Mutations at the interface between a nanobody and an archaeal DUF424 protein

The surface covered by the binder in this study was formed mainly by β-strands, with contributions from neighbouring loops and helices. It belonged to a DUF424 domain-containing protein from Archaea, and the binder was a nanobody. All structures and reported effects came from computational prediction, not measurement.

Target sequence: MYLKIHKTGPQEVVALCDEELIGKTLEENKFQLKISERFYKGEELSEDKIINILKSMGNLNIVGDKSVELALKIGIISEEDIIKIKGVPHVQVISF

Starting nanobody: QVQLVETGGGLVQAGGSLRLSCATSGFSIRYYILGWYRQAPGKERELVASISPDGSTNYADSVKGRFTISRDNAKNTISLEMNSLKPDDTAVYYCNIRGVGGSGYSNWGQGTQVTVSS

Modelled complex:
């Protein structure tokens, strides 16, 4: 899993992605998800570090079976927020 | 399955009003940027209005003061209230949902025709 932290002014967004998905564009009907290296290719971290970052951050963007399963397991996302595109799960969470 | 369906288009006299609605299903819209775009014959698709998850809005100069975008996260709906309509507002109107922060997610509706007669 790759983890990348993006800083956009006062807010930060964590991108968590399964490694094999990097560079893919998923299209299904009128849906598109671009899994760009610029946004998703971050660092390979230990699972414990990933969990600590995910629990401490309010703005999350998570893609892939492994990444979404981890986020579900630790209770930081809701199943109702998950979108699947070509069988690949994606979720976005935002804190205001 | 994720779906976006526009309704509320039609024929209206100049100076009239319409309210467009975009019903979404299959997921929660609360964390997405929501927008309305339009495309007139022979023109490029253009942004009309957008609304961020925090409620911040953005409008094209040509519609400011006449159009109002809103979101209802509980009903999973996006609306565009269009007042003081002009013939130049004639177009197909599309609802759009995008991820924030450059995530690369996007989704479009099928479009609804708005025709403003002079």

Residues were numbered sequentially along each chain, not by an antibody scheme. Each candidate was made from the best design so far and replaced it only if predicted to be better.

The first candidate carried S28R in CDR1 and S106N in CDR3. The starting nanobody could not be placed reliably on the target, so neither serine had assignable contacts. With both mutations in place, the binder was predicted to match the starting design. Its placement remained uncertain, and the mutations were dropped.

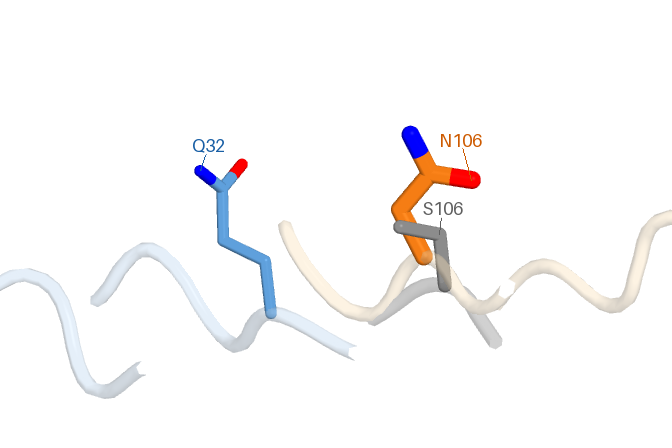
S106N beside target Gln32, with the old side chain in gray, the new one in orange and the target in blue. The close-ups each come from a single predicted structure, whose polar contacts are dashed; the discussion ignores those that don't recur across predictions.

The second candidate combined Y32L, D54I and Y105T, one in each CDR, again at positions without defined contacts. This variant was expected to bind the target worse. It also lacked a dependable pose, leaving no structural explanation for the decline.

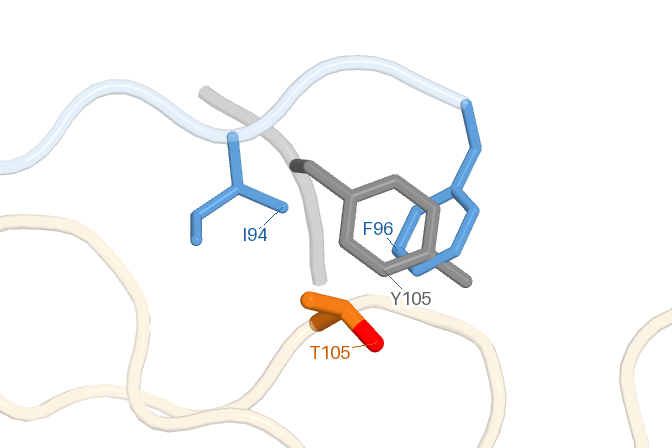
Y105T with target Ile94 and Phe96, the old binder laid onto the new pose.

G26Y and Y105F added an aromatic ring to CDR1 of the still unplaced nanobody and removed a hydroxyl from CDR3. The prediction marked this as probably a better binder, and both mutations were kept. A defined interface emerged, with binder Tyr26 against target Phe31 and binder Phe105 among target Phe31, Ile83, Ile85 and His90. This largely nonpolar patch plausibly suited a ring with no hydroxyl to bury, although the two contributions could not be separated.

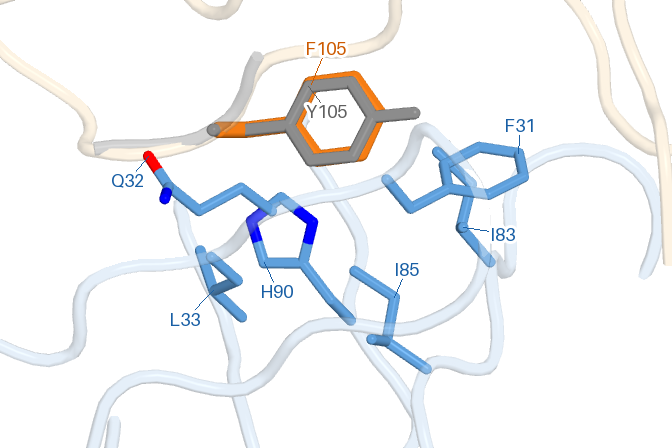
Y105F among target Phe31, Leu33, Ile83, Ile85 and His90.

Y32S and F105I replaced binder Tyr32, which lay against target Ile83 and Gln92, and the phenylalanine in that patch. With these in place, the binder was predicted to fall far below the best design so far. The defined pose disappeared, probably because serine and isoleucine could not reproduce the broad packing of the rings.

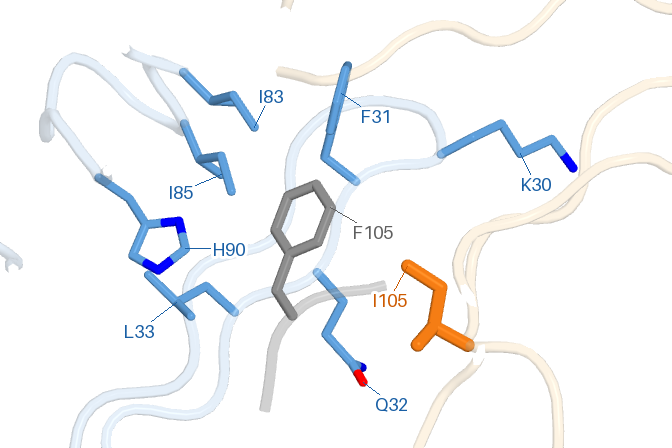
F105I near target Phe31, Ile83, Ile85 and His90, the variant laid onto the earlier design's pose.

G101I, S106W and N107T all fell in CDR3. Binder Gly101 grazed target Phe39, Ser106 paired its backbone with that of target Gln32, and Asn107 contacted target Phe31 and hydrogen-bonded to the backbone of target Lys30. Computed binding was about the same, and the variant was not retained. These contacts persisted, as might be expected of the backbone pairing in particular. Elsewhere, binder Val2 gained packing with target Phe31, while binder Trp108 lost its backbone bond to target Lys30.

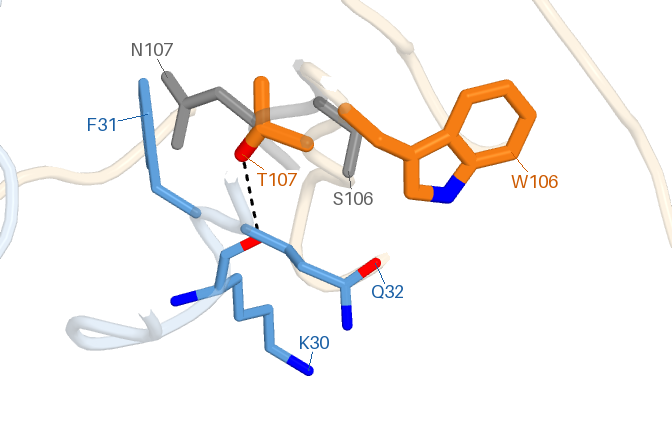
S106W and N107T alongside target Lys30, Phe31 and Gln32.

Next came Y26R, S28L and G99Y. Binder Tyr26 rested on target Phe31, Ser28 shared a backbone hydrogen bond with target Glu80, and Gly99 only brushed target Gln92. The model rated this as probably a much worse binder and could not place it reliably. Loss of the ring at position 26 or crowding at position 99 could have been responsible.

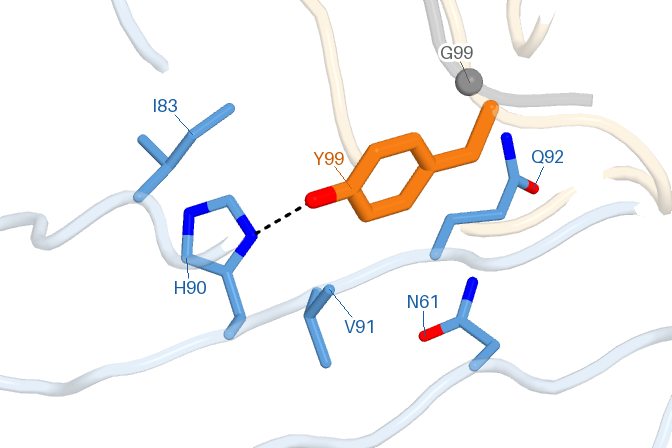
G99Y near target Asn61, Ile83, His90 and Gln92.

Y26Q and F105I altered binder residues that both leaned on target Phe31. With this pair in place, the binder was predicted to underperform the best design so far by a wide margin. No clear pose remained. Since isoleucine is itself hydrophobic, the result suggested a need for aromatic shape, though the glutamine may have shared the blame.

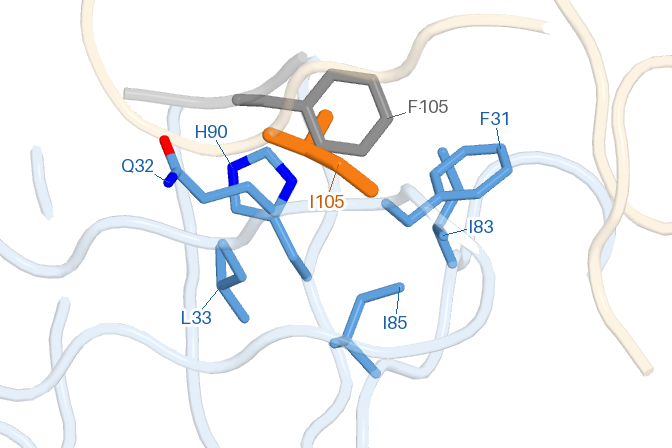
F105I with target Phe31, Leu33, Ile83, Ile85 and His90.

S103T and S106Y enlarged binder Ser103, which hydrogen-bonded to target Asn61, and Ser106, the backbone partner of target Gln32. This variant was expected to bind worse, and its pose became uncertain. Because position 106 had already accommodated tryptophan, the added branch at position 103 was the likelier cause.

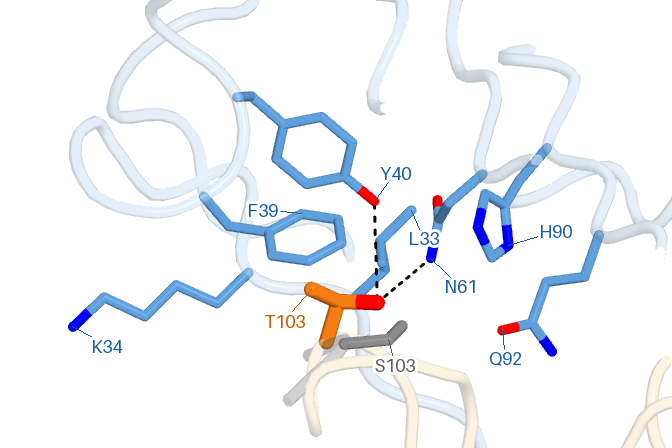
S103T near target Phe39, Tyr40, Asn61 and His90.

F27Y and S106Q changed binder Phe27, which sat against target Phe31 and Ile83, and again the serine paired with target Gln32. The prediction indicated a probably better binder, and both were carried forward. The new residues kept the same partners, while binder Tyr31 lost its packing against target Asp81. The contacts did not explain the gain.

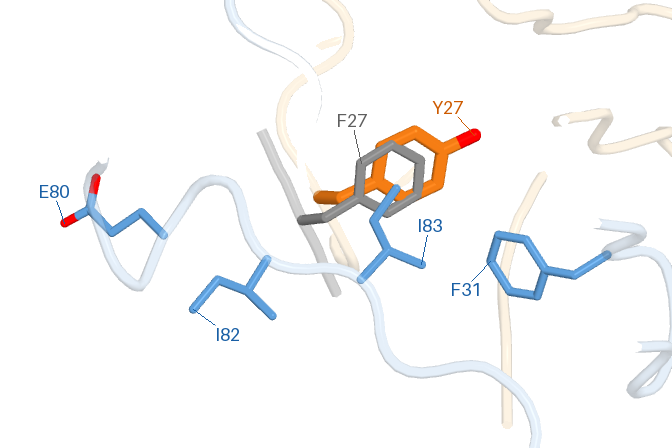
F27Y with target Phe31, Glu80, Ile82 and Ile83.

V100L and G104A each added a single carbon to CDR3. Binder Val100 touched target Ile94 and bonded through its backbone to target Gln92, while Gly104 paired with the backbone of target Lys34. With these in place, the modelled binder fell far short of the best design so far and lost its defined pose. Leucine may have fitted poorly where valine had been, but neither mutation was tested alone.

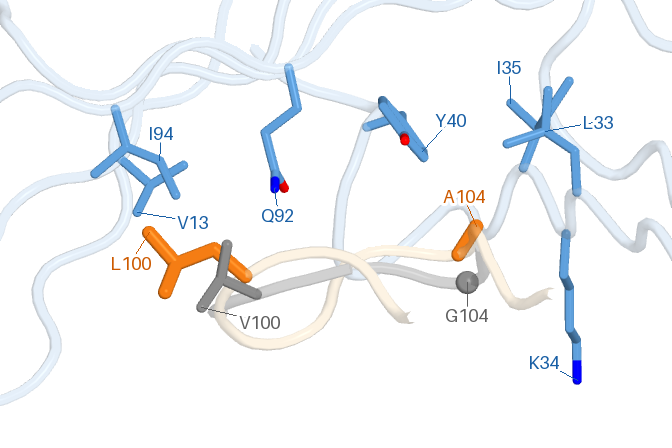
V100L and G104A near target Lys34, Tyr40, Gln92 and Ile94.

Y31P, P53G and G99L spanned the three CDRs. Binder Tyr31 lay along target Gln92, Val93 and Ile94, with a backbone hydrogen bond to the glutamine. Binder Pro53 met target Phe96, and Gly99 lightly touched target Gln92. The candidate was assessed as probably a far worse binder in the model, with no reliable placement. Proline restricts the backbone and lacks an amide hydrogen, so it may have disturbed CDR1, although the other mutations could also have contributed.

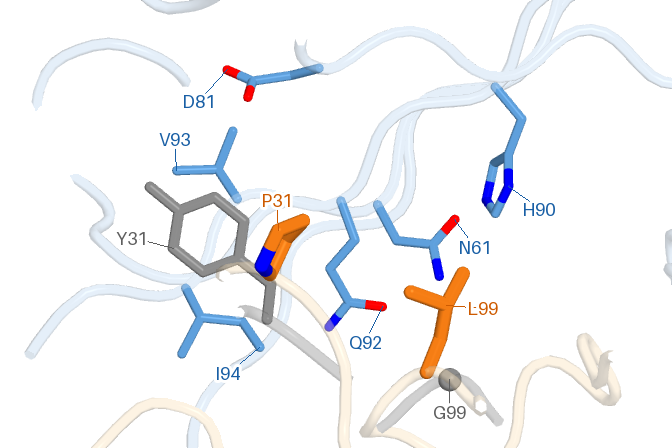
Y31P and G99L near target His90, Gln92, Val93 and Ile94.

Y26E and G99E introduced negative charges. By this stage binder Tyr26 covered target Phe31 and Ile83 and hydrogen-bonded to the backbone of target Lys84, whereas Gly99 scarcely reached target Gln92. With both glutamates in place, the binder was predicted to underperform the best design so far. Binder Glu99 formed hydrogen bonds to target Asn61 and His90, but Glu26 merely grazed target Ile82, and CDR3 lost bonds to the backbones of target Lys30 and Lys34. The new contacts apparently did not repay these losses.

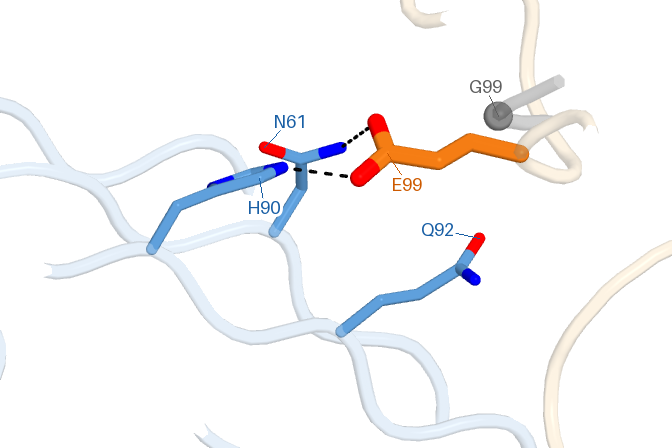
G99E with target Asn61, His90 and Gln92.

G101K and G104T gave side chains to binder Gly101, at the fringe of target Thr8 and Phe39, and Gly104, the backbone partner of target Lys34. Computed binding for this variant was worse. Binder Lys101 reached target Val13, Asn59 and Ile94. Binder Thr104 still bonded to target Lys34, but no longer backbone to backbone, and Ser103 lost its packing on target Phe39. A disturbed strand pairing may have outweighed the added surface.

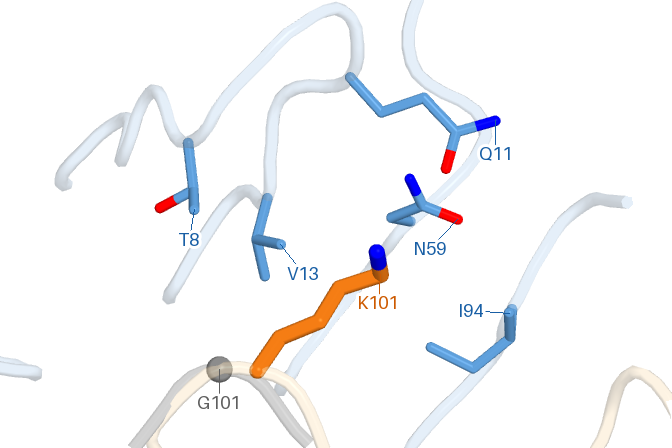
G101K among target Thr8, Gln11, Val13, Asn59 and Ile94.

V100I and F105A enlarged the binder's valine beside target Gln92 and Ile94 and truncated its phenylalanine in the patch around target Phe31. The prediction pointed to a much worse binder, without a trustworthy pose. Alanine probably left the patch uncovered, though position 100 may also have resisted a larger residue.

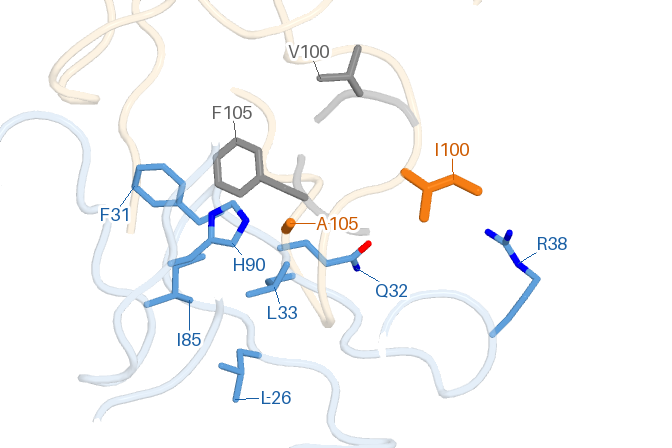
V100I and F105A with target Phe31, Leu33, Ile85 and His90, the variant laid onto the earlier design's pose.

P53A and D54Y changed neighbours in CDR2, where binder Pro53 rested on target Phe96 and Asp54 only skimmed it. With these in place, the binder was predicted to outperform the best design so far by a large margin, and both were kept. Binder Ala53 retained its contact and Tyr54 lay across target Ile94 and Phe96, although Tyr26 lost touch with target Ile83. Exchanging a carboxylate for a ring beside nonpolar residues was a plausible source of the gain, but removing the proline may also have helped.

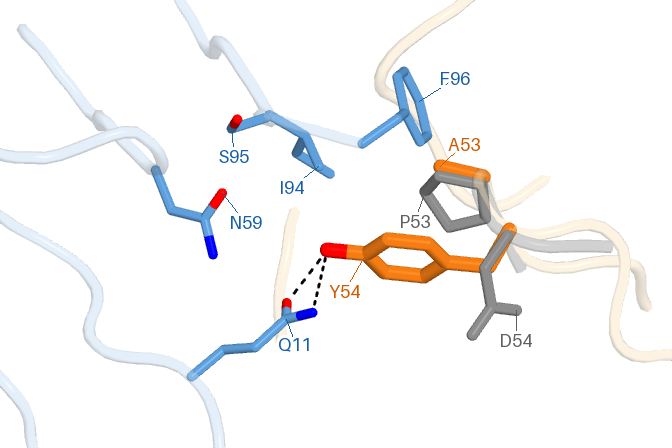
D54Y and P53A near target Gln11, Asn59, Ile94 and Phe96.

G101Y and G104Q revisited the binder glycines that respectively grazed target Phe39 and paired with target Lys34. This variant was expected to bind about as well as its parent and was not adopted. Binder Tyr101 spread over target Thr8, Gln11, Val13, Asn59 and Ile94, while Gln104 preserved the backbone pairing and hydrogen-bonded to target Ser36. Position 104 evidently did not require glycine, and broader contact did not guarantee improvement.

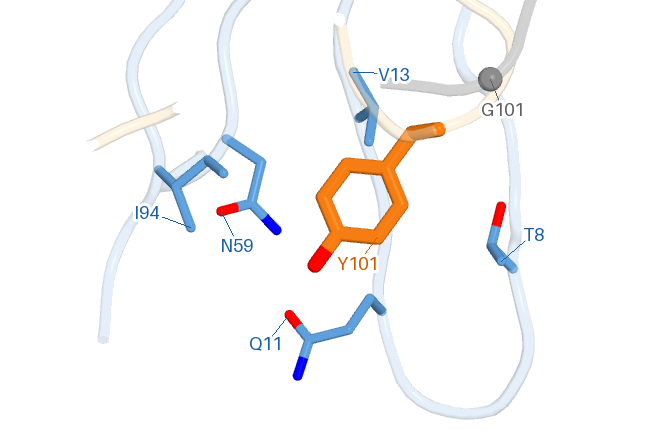
G101Y among target Thr8, Gln11, Val13, Asn59 and Ile94.

Another candidate combined Y31H, L34N and G104Q. Binder Tyr31 contacted target Gln92, Val93, Ile94 and Phe96, Leu34 had no consistent target partner, and Gly104 paired with target Lys34. The model rated it as probably a better binder, and all three mutations were kept. Binder His31 retained the backbone bond to target Gln92 and added a hydrogen bond to the backbone of target Ile94, while Gln104 packed against target Lys34 with the pairing intact. Binder Ala53 shifted from target Phe96 to Ile94, and Arg30 lost a salt bridge to target Asp81. The new hydrogen bond may have helped, but no mutation was isolated.

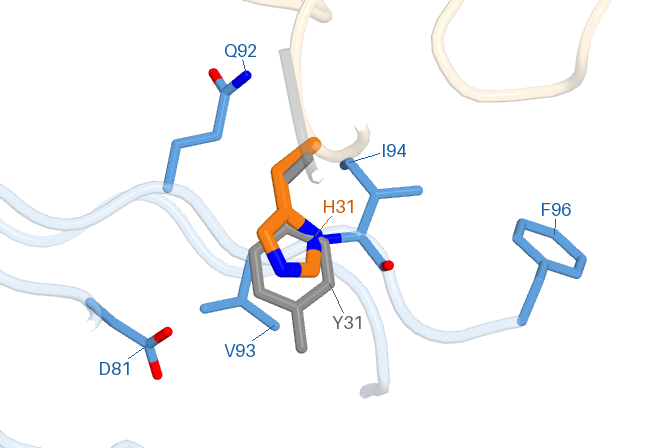
Y31H with target Asp81, Gln92, Val93, Ile94 and Phe96.

This candidate was the best overall, with a confidently modelled interface and far better predicted binding than the start. It carried G26Y, F27Y, Y31H, L34N, P53A, D54Y, G104Q, Y105F and S106Q.

Final nanobody: QVQLVETGGGLVQAGGSLRLSCATSYYSIRHYINGWYRQAPGKERELVASISAYGSTNYADSVKGRFTISRDNAKNTISLEMNSLKPDDTAVYYCNIRGVGGSQFQNWGQGTQVTVSS

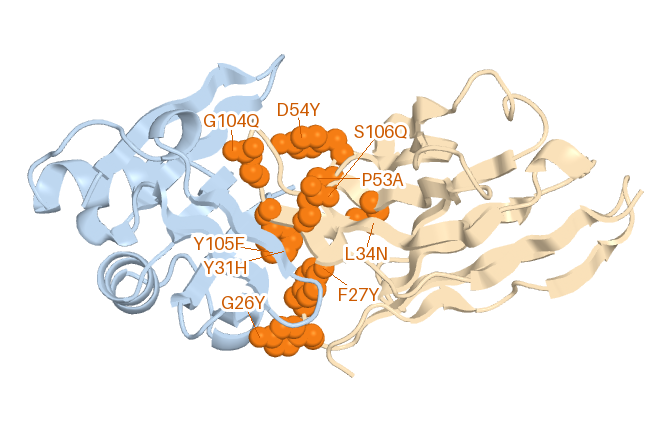
The final complex, with the target in pale blue, the binder in pale orange and side chains that differ from the start as orange spheres.

Taken together, the predictions favored aromatic cover for two nonpolar areas of the target. Binder Tyr26, Tyr27 and Phe105 gathered around target Phe31 and Ile83, while binder Tyr54 covered target Ile94 and Phe96 and, in the final model, hydrogen-bonded to target Gln11 and Asn59. Binder His31, Tyr32 and Val100 held the target strand around Gln92, and the small, polar Ser103 met target Asn61. Binder positions 104, 106 and 108 paired their backbones with target Lys34, Gln32 and Lys30, with glutamine suiting the first two.

The predictions disfavored candidates that removed the rings at binder positions 26, 32 or 105, enlarged residues 99, 100 or 103, or put proline at 31, and added bulk at 101 brought no evident benefit. Because mutations always came in groups, these remained inferences. The favored binder combined rings on both nonpolar areas with an undisturbed backbone pairing along CDR3.